# Design review: a minibinder against TON_1344

The target is UPF0200 protein TON_1344 from Thermococcus onnurineus.

Target sequence: MIIIVTGMPGSGKSKIVKEFEKRGVPSVSMGDVVREETAKRGLELTKENVAKVSIRLRQELGQNAVAKLAVEKVRELLRKNKVVVIDGVRSLDEVGTFRSAFPGEEIIIVAVHTPPHMRFERLKARGRHDDPQSWEDFEERDWKELKFGIGNVIAMADYMIVNDCPKEEYERRVQELVEKILAEH

Starting binder sequence: SEEEDNKEYLEYFKQIYKQVLAERGLSPSSSRKTRNKALAQSLMNLLDVDDLDVSGVDYDAEFEGEGEMEQDAKFLLKFFKKILKQLRNQ

Co-folded model of the target and the binder:
């Protein structure tokens, strides 16, 4: 079984991935594919080198390069595990790549929704270098994610969890959802 | 070499040109500024880069080439070099 975890930035999807990991379910991060490939090529992990490798991978493997490399990581993990999580899927084209690569596997999409104003406040409070500091910057980044197609993946979810509540309540909702998914599949 | 790398980048950016124009409903008859803004945005999305200073970018700049596709691919190459320079200096 493959579990795709998706959600807009700042929604709290990482807690779902971590809850699966605590229960022995391995994960593949789409965002880490290019960084890992950069290291495999013997290059220093700089933003410049990651950008160059990102283009090179697409020249070598086509526009779905990141998804194709993720397929090989998932294939290896499925040899030893019944369940694998994929974190950071941003389009139905990427979902389609996994469906085509694993036609006998059940694929479950789990989406997290958090209201935009709450996601903005969480990202701003987190204060990472690349986090938005203004509503306009935040909204522009959200539109970038939507143009990638993440809204279509969210709309096609088999399970939806809402993170509009205190942290402790969300964590309980996550635990219950993960237990339900693993018990039913 | 850098010259060989630039040739490979240009061939890839021609593919981006075709895809972005089709996805955005643009054509070679759309304004150069409109096409190049769409291409630059697409490239930044592909590279997952958000904190770039693009204030000095001339989206209407003229480039040599047999047609709009080659001209716009050269724009993207220059834009990509600007991205790499900013990332190197971070």
């Amino acid at each position: 079984m493959i579990i795709i975890v998706t959600g807009m930035p700042g929604s709290g999807k990482s807690k779902i991935v971590k809850e699966f990991e605590k229960r022995g379910v391995p994960s593949v991060s789409m965002g880490d594919v290019v960084r890992e490939e950069t290291a495999k090529r013997g290059l220093e992990l700089t933003k410049e080198n990651v950008a160059k490798v990102s283009i090179r991978l697409r020249q070598e493997l086509g526009q779905n390069a990141v998804a194709k490399l993720a397929v090989e990581k998932v294939r290896e993990l499925l040899r030893k595990n019944k369940v694998v999580v994929i974190d950071g899927v941003r389009s139905l084209d990427e979902v389609g790549t996994f469906r085509s690569a694993f036609p006998g596997e059940e694929i479950i999409i789990v989406a997290v929704h958090t209201p935009p104003h709450m996601r903005f406040e969480r990202l701003k409070a987190r204060g990472r270098h690349d986090d938005p500091q203004s509503w306009e910057d935040f909204e522009e980044r959200d539109w970038k994610e939507l143009k990638f197609g993440i809204g279509n993946v969210i709309a096609m979810a088999d399970y939806m969890i809402v993170n509009d509540c205190p942290k402790e309540e969300y964590e309980r909702r996550v635990q219950e959802l993960v237990e339900k998914i693993l018990a039913e599949h | 070499s850098e010259e060989e790398d630039n040739k490979e980048y240009l061939e890839y950016f021609k593919q981006i040109y075709k895809q972005v124009l089709a996805e955005r409903g643009l054509s070679p008859s759309s304004s150069r500024k409109t096409r190049n803004k769409a291409l630059a945005q697409s490239l930044m999305n592909l590279l997952d880069v958000d904190d770039l200073d693009v204030s000095g970018v001339d989206y209407d700049a003229e480039f040599e080439g047999e047609g709009e596709m080659e001209q716009d691919a050269k724009f993207l190459l220059k834009f990509f070099k600007k991205i790499l320079k900013q990332l190197r200096n971070q």

All structures and binding effects here are model predictions, so experiments might show something different.

## Round 1: D to Y at position 48, L to H at position 87

In the starting design, the first baseline, loop residue D48 lies near the target's like-charged E145, and L87 in helix 3 rests against target K47 and E48. Per the model, binding after these replacements falls far below the baseline.

No reliable bound arrangement emerges, so contacts cannot show which replacement is responsible. Neither is kept.

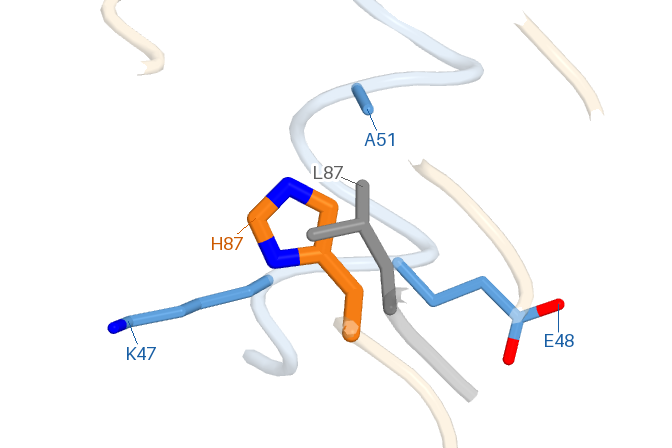
L to H at position 87, with the old side chain gray, the new one orange, and target K47, E48 and A51 blue. In every panel, a dashed line is a polar contact in that particular model; the text counts only contacts that most of the models share.

## Round 2: L to V at position 46

The binder's L46, in helix 2, lies against target R58. With this replacement, contact with the target should persist essentially unchanged.

V46 still reaches R58, suggesting that a smaller nonpolar side chain suffices. The baseline stands.

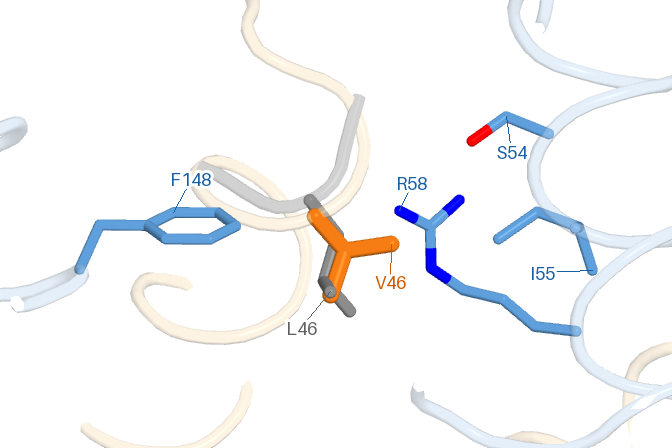
L to V at position 46, beside target S54, I55, R58 and F148.

## Round 3: E to V at position 8, E to K at position 11, L to V at position 46, R to A at position 88

In helix 1, E8 forms a salt bridge with target R56 and a backbone hydrogen bond to Q59, while E11 has no stable partner. L46 touches target R58, and R88 in helix 3 pairs with target E48. In simulations, this variant is predicted to bind more favorably than the baseline, and all four replacements carry forward.

V8 now lies against target R56 and Q59, K11 reaches Q59, V46 retains R58, and A88 only grazes E48. Added packing along helix 1 may outweigh the lost salt bridges, but no single replacement can be credited.

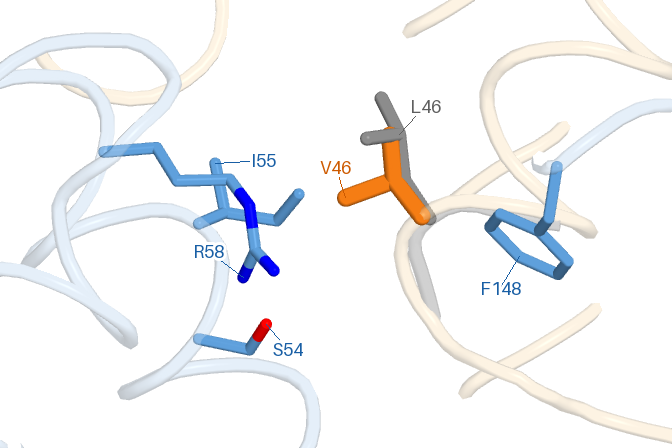
L to V at position 46, among target S54, I55, R58 and F148.

## Round 4: D to E at position 5, V to Q at position 8, Q to H at position 19, V to S at position 49

Binder D5 pairs with target R56, and V8 touches R56 and Q59. Q19 and loop residue V49 skim target Q63 and K144, respectively. Predicted affinity decreases relative to the baseline, which stands.

Q8 hydrogen bonds to target R56 and Q59, and S49 makes a backbone hydrogen bond to K144. However, E5 loses the salt bridge, H19 finds no lasting partner, and helix 1 sheds packing elsewhere. These losses plausibly outweigh the new bonds.

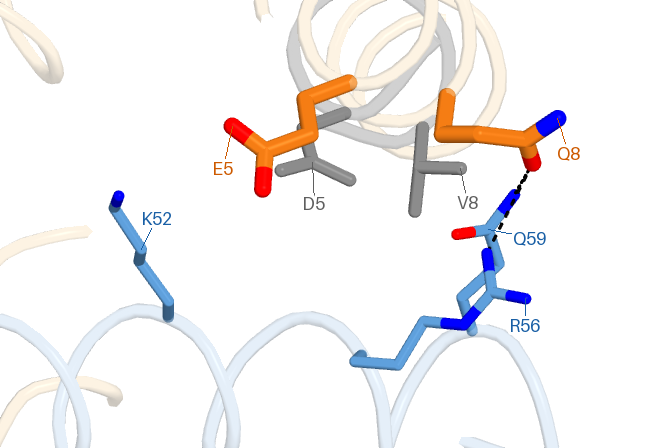
V to Q at position 8 and D to E at position 5, near target K52, R56 and Q59.

## Round 5: N to V at position 45, F to V at position 80

N45 in helix 2 touches target F148, and F80 in helix 3 covers target A51 and I55. With both replacements, modelled binding appears unaffected.

V45 retains F148, reaches target K144 and adds a backbone hydrogen bond to R90, while the smaller V80 only brushes I55. Gain and loss may cancel. Neither is kept.

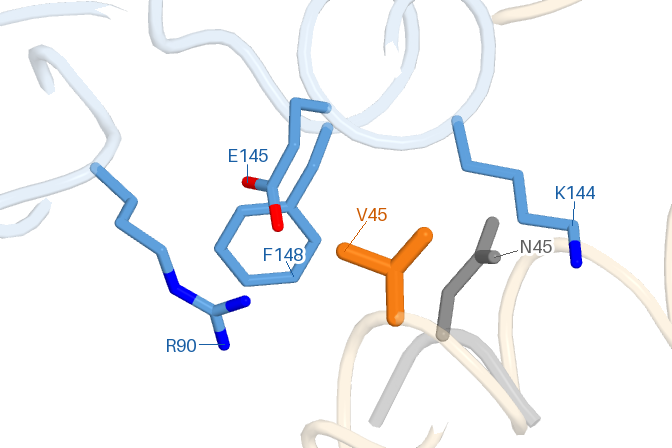
N to V at position 45, with target R90, K144, E145 and F148.

## Round 6: Y to W at position 12, Q to E at position 15, L to Y at position 84, A to Q at position 88

Y12 in helix 1 nestles against target I55, R58 and Q59, and L84 in helix 3 against E48 and K52. Binder Q15 and A88 skim target Q59 and E48, respectively. Per the model, binding drops steeply from the baseline.

The complex has no dependable predicted structure. Larger rings at positions 12 and 84 could crowd the target helix, though this is conjecture. The baseline stands.

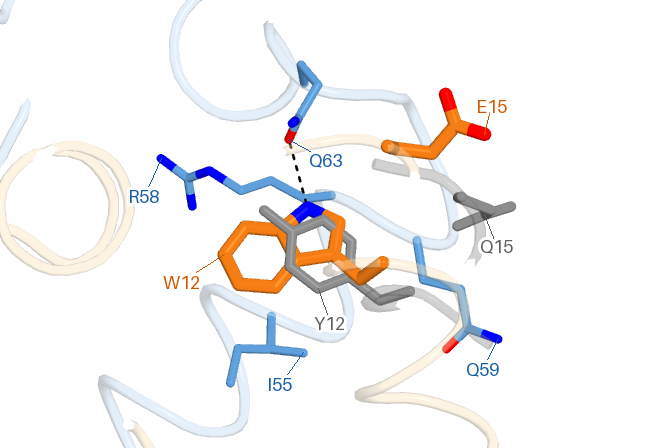
Y to W at position 12 and Q to E at position 15, beside target I55, R58, Q59 and Q63.

## Round 7: I to L at position 16, Q to D at position 41

I16 in helix 1 touches target Q63, and Q41 in helix 2 grazes target K147. When both are replaced, contact with the target should strengthen slightly, and the pair joins the baseline.

L16 has no lasting contact, but D41 forms a salt bridge with target K144, and binder Q19 settles against Q63. An acid probably suits these target lysines, although its effect is not isolated.

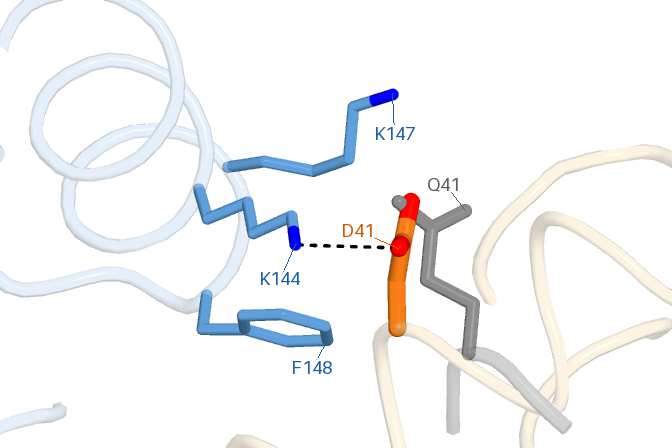
Q to D at position 41, near target K144, K147 and F148.

## Round 8: Y to Q at position 12, D to Q at position 51, L to A at position 84, A to M at position 88

Binder Y12 contacts target I55, R58 and Q59, and loop residue D51 touches target D130. L84 meets target E48 and K52, while A88 hardly reaches E48. In simulations, this variant is predicted to bind far less favorably than the baseline, and it is dropped.

The model cannot place it with confidence. Losing the ring at position 12 and most of the side chain at 84 may remove support from both helices.

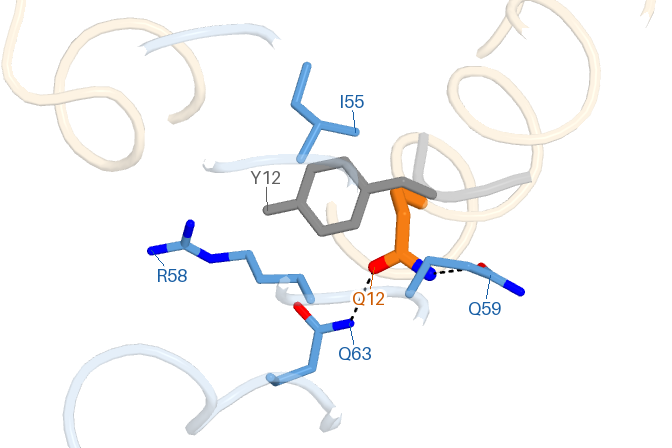
Y to Q at position 12, with target I55, R58, Q59 and Q63.

## Round 9: R to N at position 24, D to E at position 41

R24 in helix 1 touches target F148 and the like-charged K147, while D41 pairs with target K144. Predicted affinity is maintained at about the baseline level.

N24 makes no stable contact, E41 pairs with target K147, and binder D48 and D50 take up K144. The charge pairs seem to rearrange without net benefit, and the baseline stands.

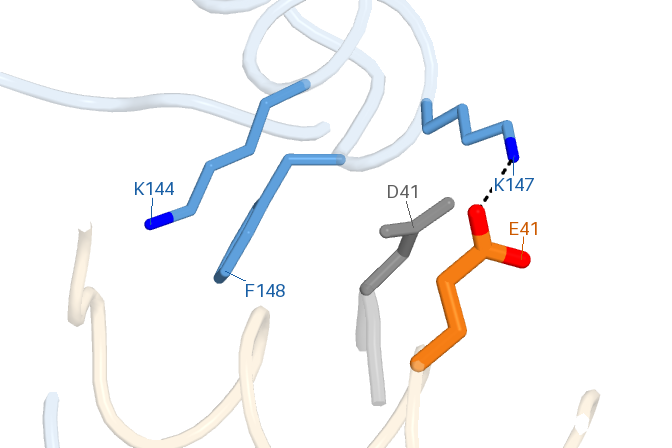
D to E at position 41, beside target K144, K147 and F148.

## Round 10: R to N at position 24

Here only R24, which lies against target K147 and F148, is replaced. Modelled binding appears enhanced, and this variant becomes the baseline.

N24 just grazes K147, and binder Y12 gains a hydrogen bond to target Q63. Relief of repulsion between positive charges is the likely reason. The comparison suggests that E41 offsets this benefit in round 9.

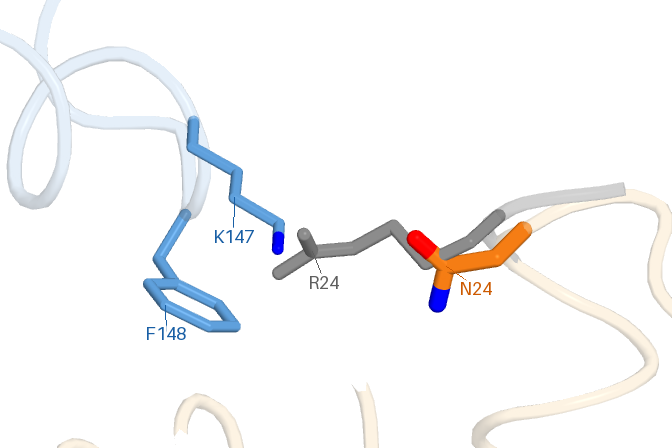
R to N at position 24, near target K147 and F148.

## Round 11: N to D at position 6, S to K at position 42, N to D at position 45, L to V at position 52

Binder N6 and L52 have no lasting target contacts, while S42 and N45 in helix 2 touch target F148. Per the model, binding moves neither up nor down.

K42 and D45 retain F148, D45 adds a salt bridge with target R90, and D6 and V52 stay unengaged. The surface around F148 apparently tolerates varied side chains. None is kept.

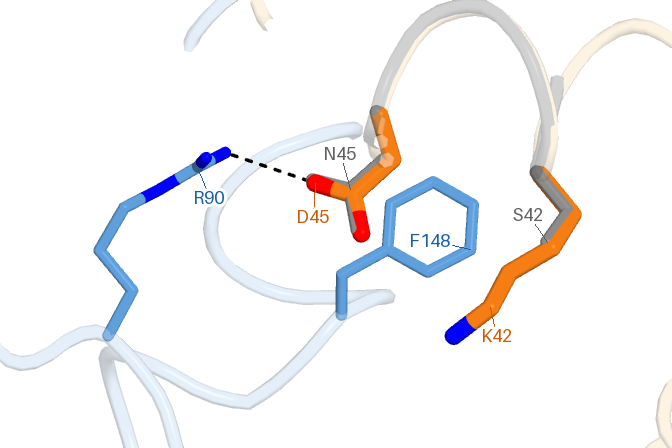
N to D at position 45 and S to K at position 42, with target R90 and F148.

## Round 12: F to Y at position 13

F13 in helix 1 only brushes target I55. With tyrosine there, contact with the target should remain much the same.

Y13 touches I55 just as lightly, so its hydroxyl seems to add nothing. The baseline keeps F13.

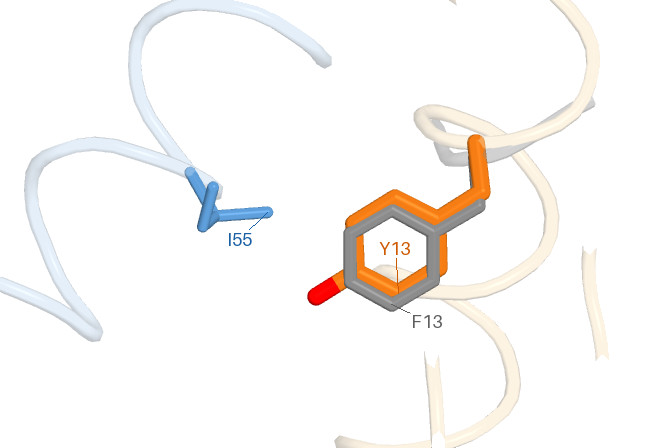
F to Y at position 13, beside target I55.

## Round 13: V to D at position 8

Binder V8 rests against target R56 and Q59. From the simulations, the variant is expected to bind about as favorably as the baseline.

D8 forms a salt bridge with R56 and a backbone hydrogen bond to Q59, apparently an even trade for the lost packing. V8 stays.

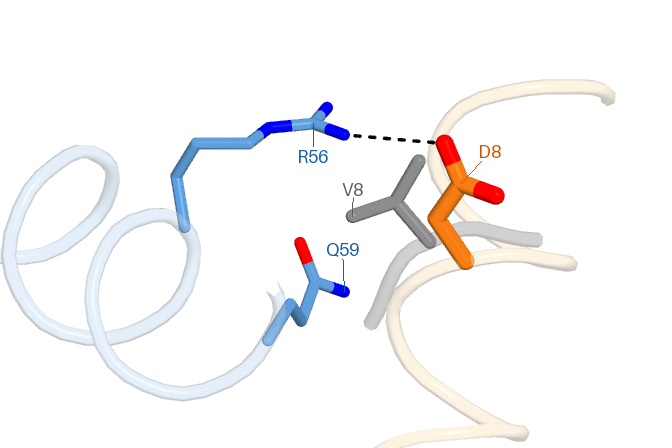
V to D at position 8, near target R56 and Q59.

## Round 14: D to N at position 48

In the baseline, loop residue D48 forms a salt bridge with target R90. Predicted affinity decreases slightly after the replacement.

N48 only skims target R90 and E145. Because the two side chains are similar in size, the lost charge pair is the likely cost. D48 stays.

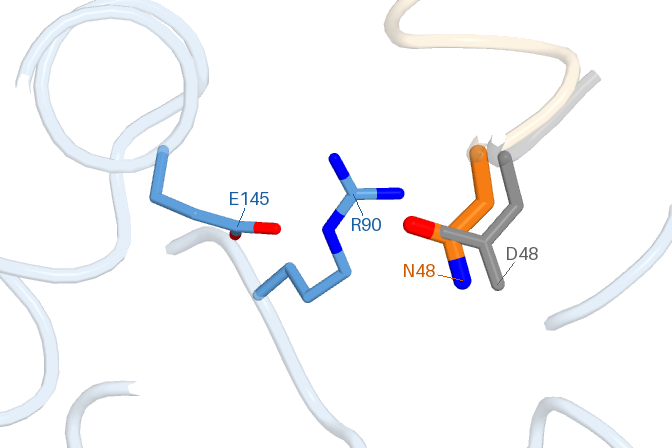
D to N at position 48, with target R90 and E145.

## Round 15: D to W at position 5, Y to D at position 12, N to L at position 45, A to N at position 88

Binder D5 pairs with target R56, and Y12 contacts I55, R58, Q59 and Q63. N45 touches target F148, and A88 grazes target E48. With these replacements, modelled binding appears greatly diminished.

No trustworthy complex is available to explain this. Losing the Y12 ring and the D5 salt bridge together is a plausible cause. None is kept.

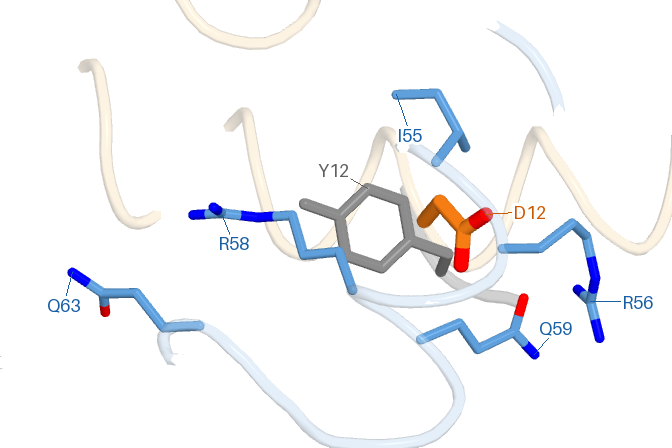
Y to D at position 12, among target I55, R56, R58, Q59 and Q63.

## What the predictions favor

The best design is the round 10 variant, which also carries the replacements from rounds 3 and 7. It is predicted to bind far better than the start, with a confidently modelled interface.

Final binder sequence: SEEEDNKVYLKYFKQLYKQVLAENGLSPSSSRKTRNKALADSLMNVLDVDDLDVSGVDYDAEFEGEGEMEQDAKFLLKFFKKILKQLANQ

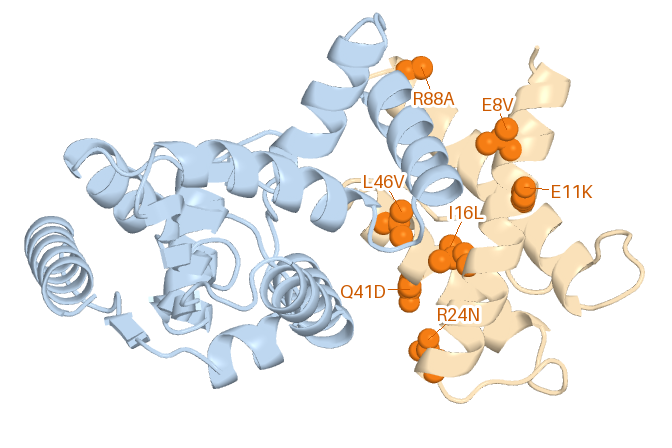
The whole final complex, with the target pale blue, the binder pale orange, and side chains that differ from the start as orange spheres.

The predictions favor nonpolar and aromatic side chains along the target's K47 to Q59 stretch, supplied by binder Y9, Y12, V46, L47, F80, L84 and L87. Y12, L84 and L87 are safest left alone, since every variant altering any of them fares far worse, though always with other replacements present. Position 46 accepts L or V, position 8 accepts V or D, and position 13 accepts F or Y.

Around this core, the predictions favor acids facing the target's basic residues: D5 at R56, D41 near K144 and K147, and D48 at R90, with only the last tested alone. They favor neutral N over R at position 24. By these predictions, a design should avoid putting positive charge at that position beside target K147, neutralizing D48, or changing several core side chains at once.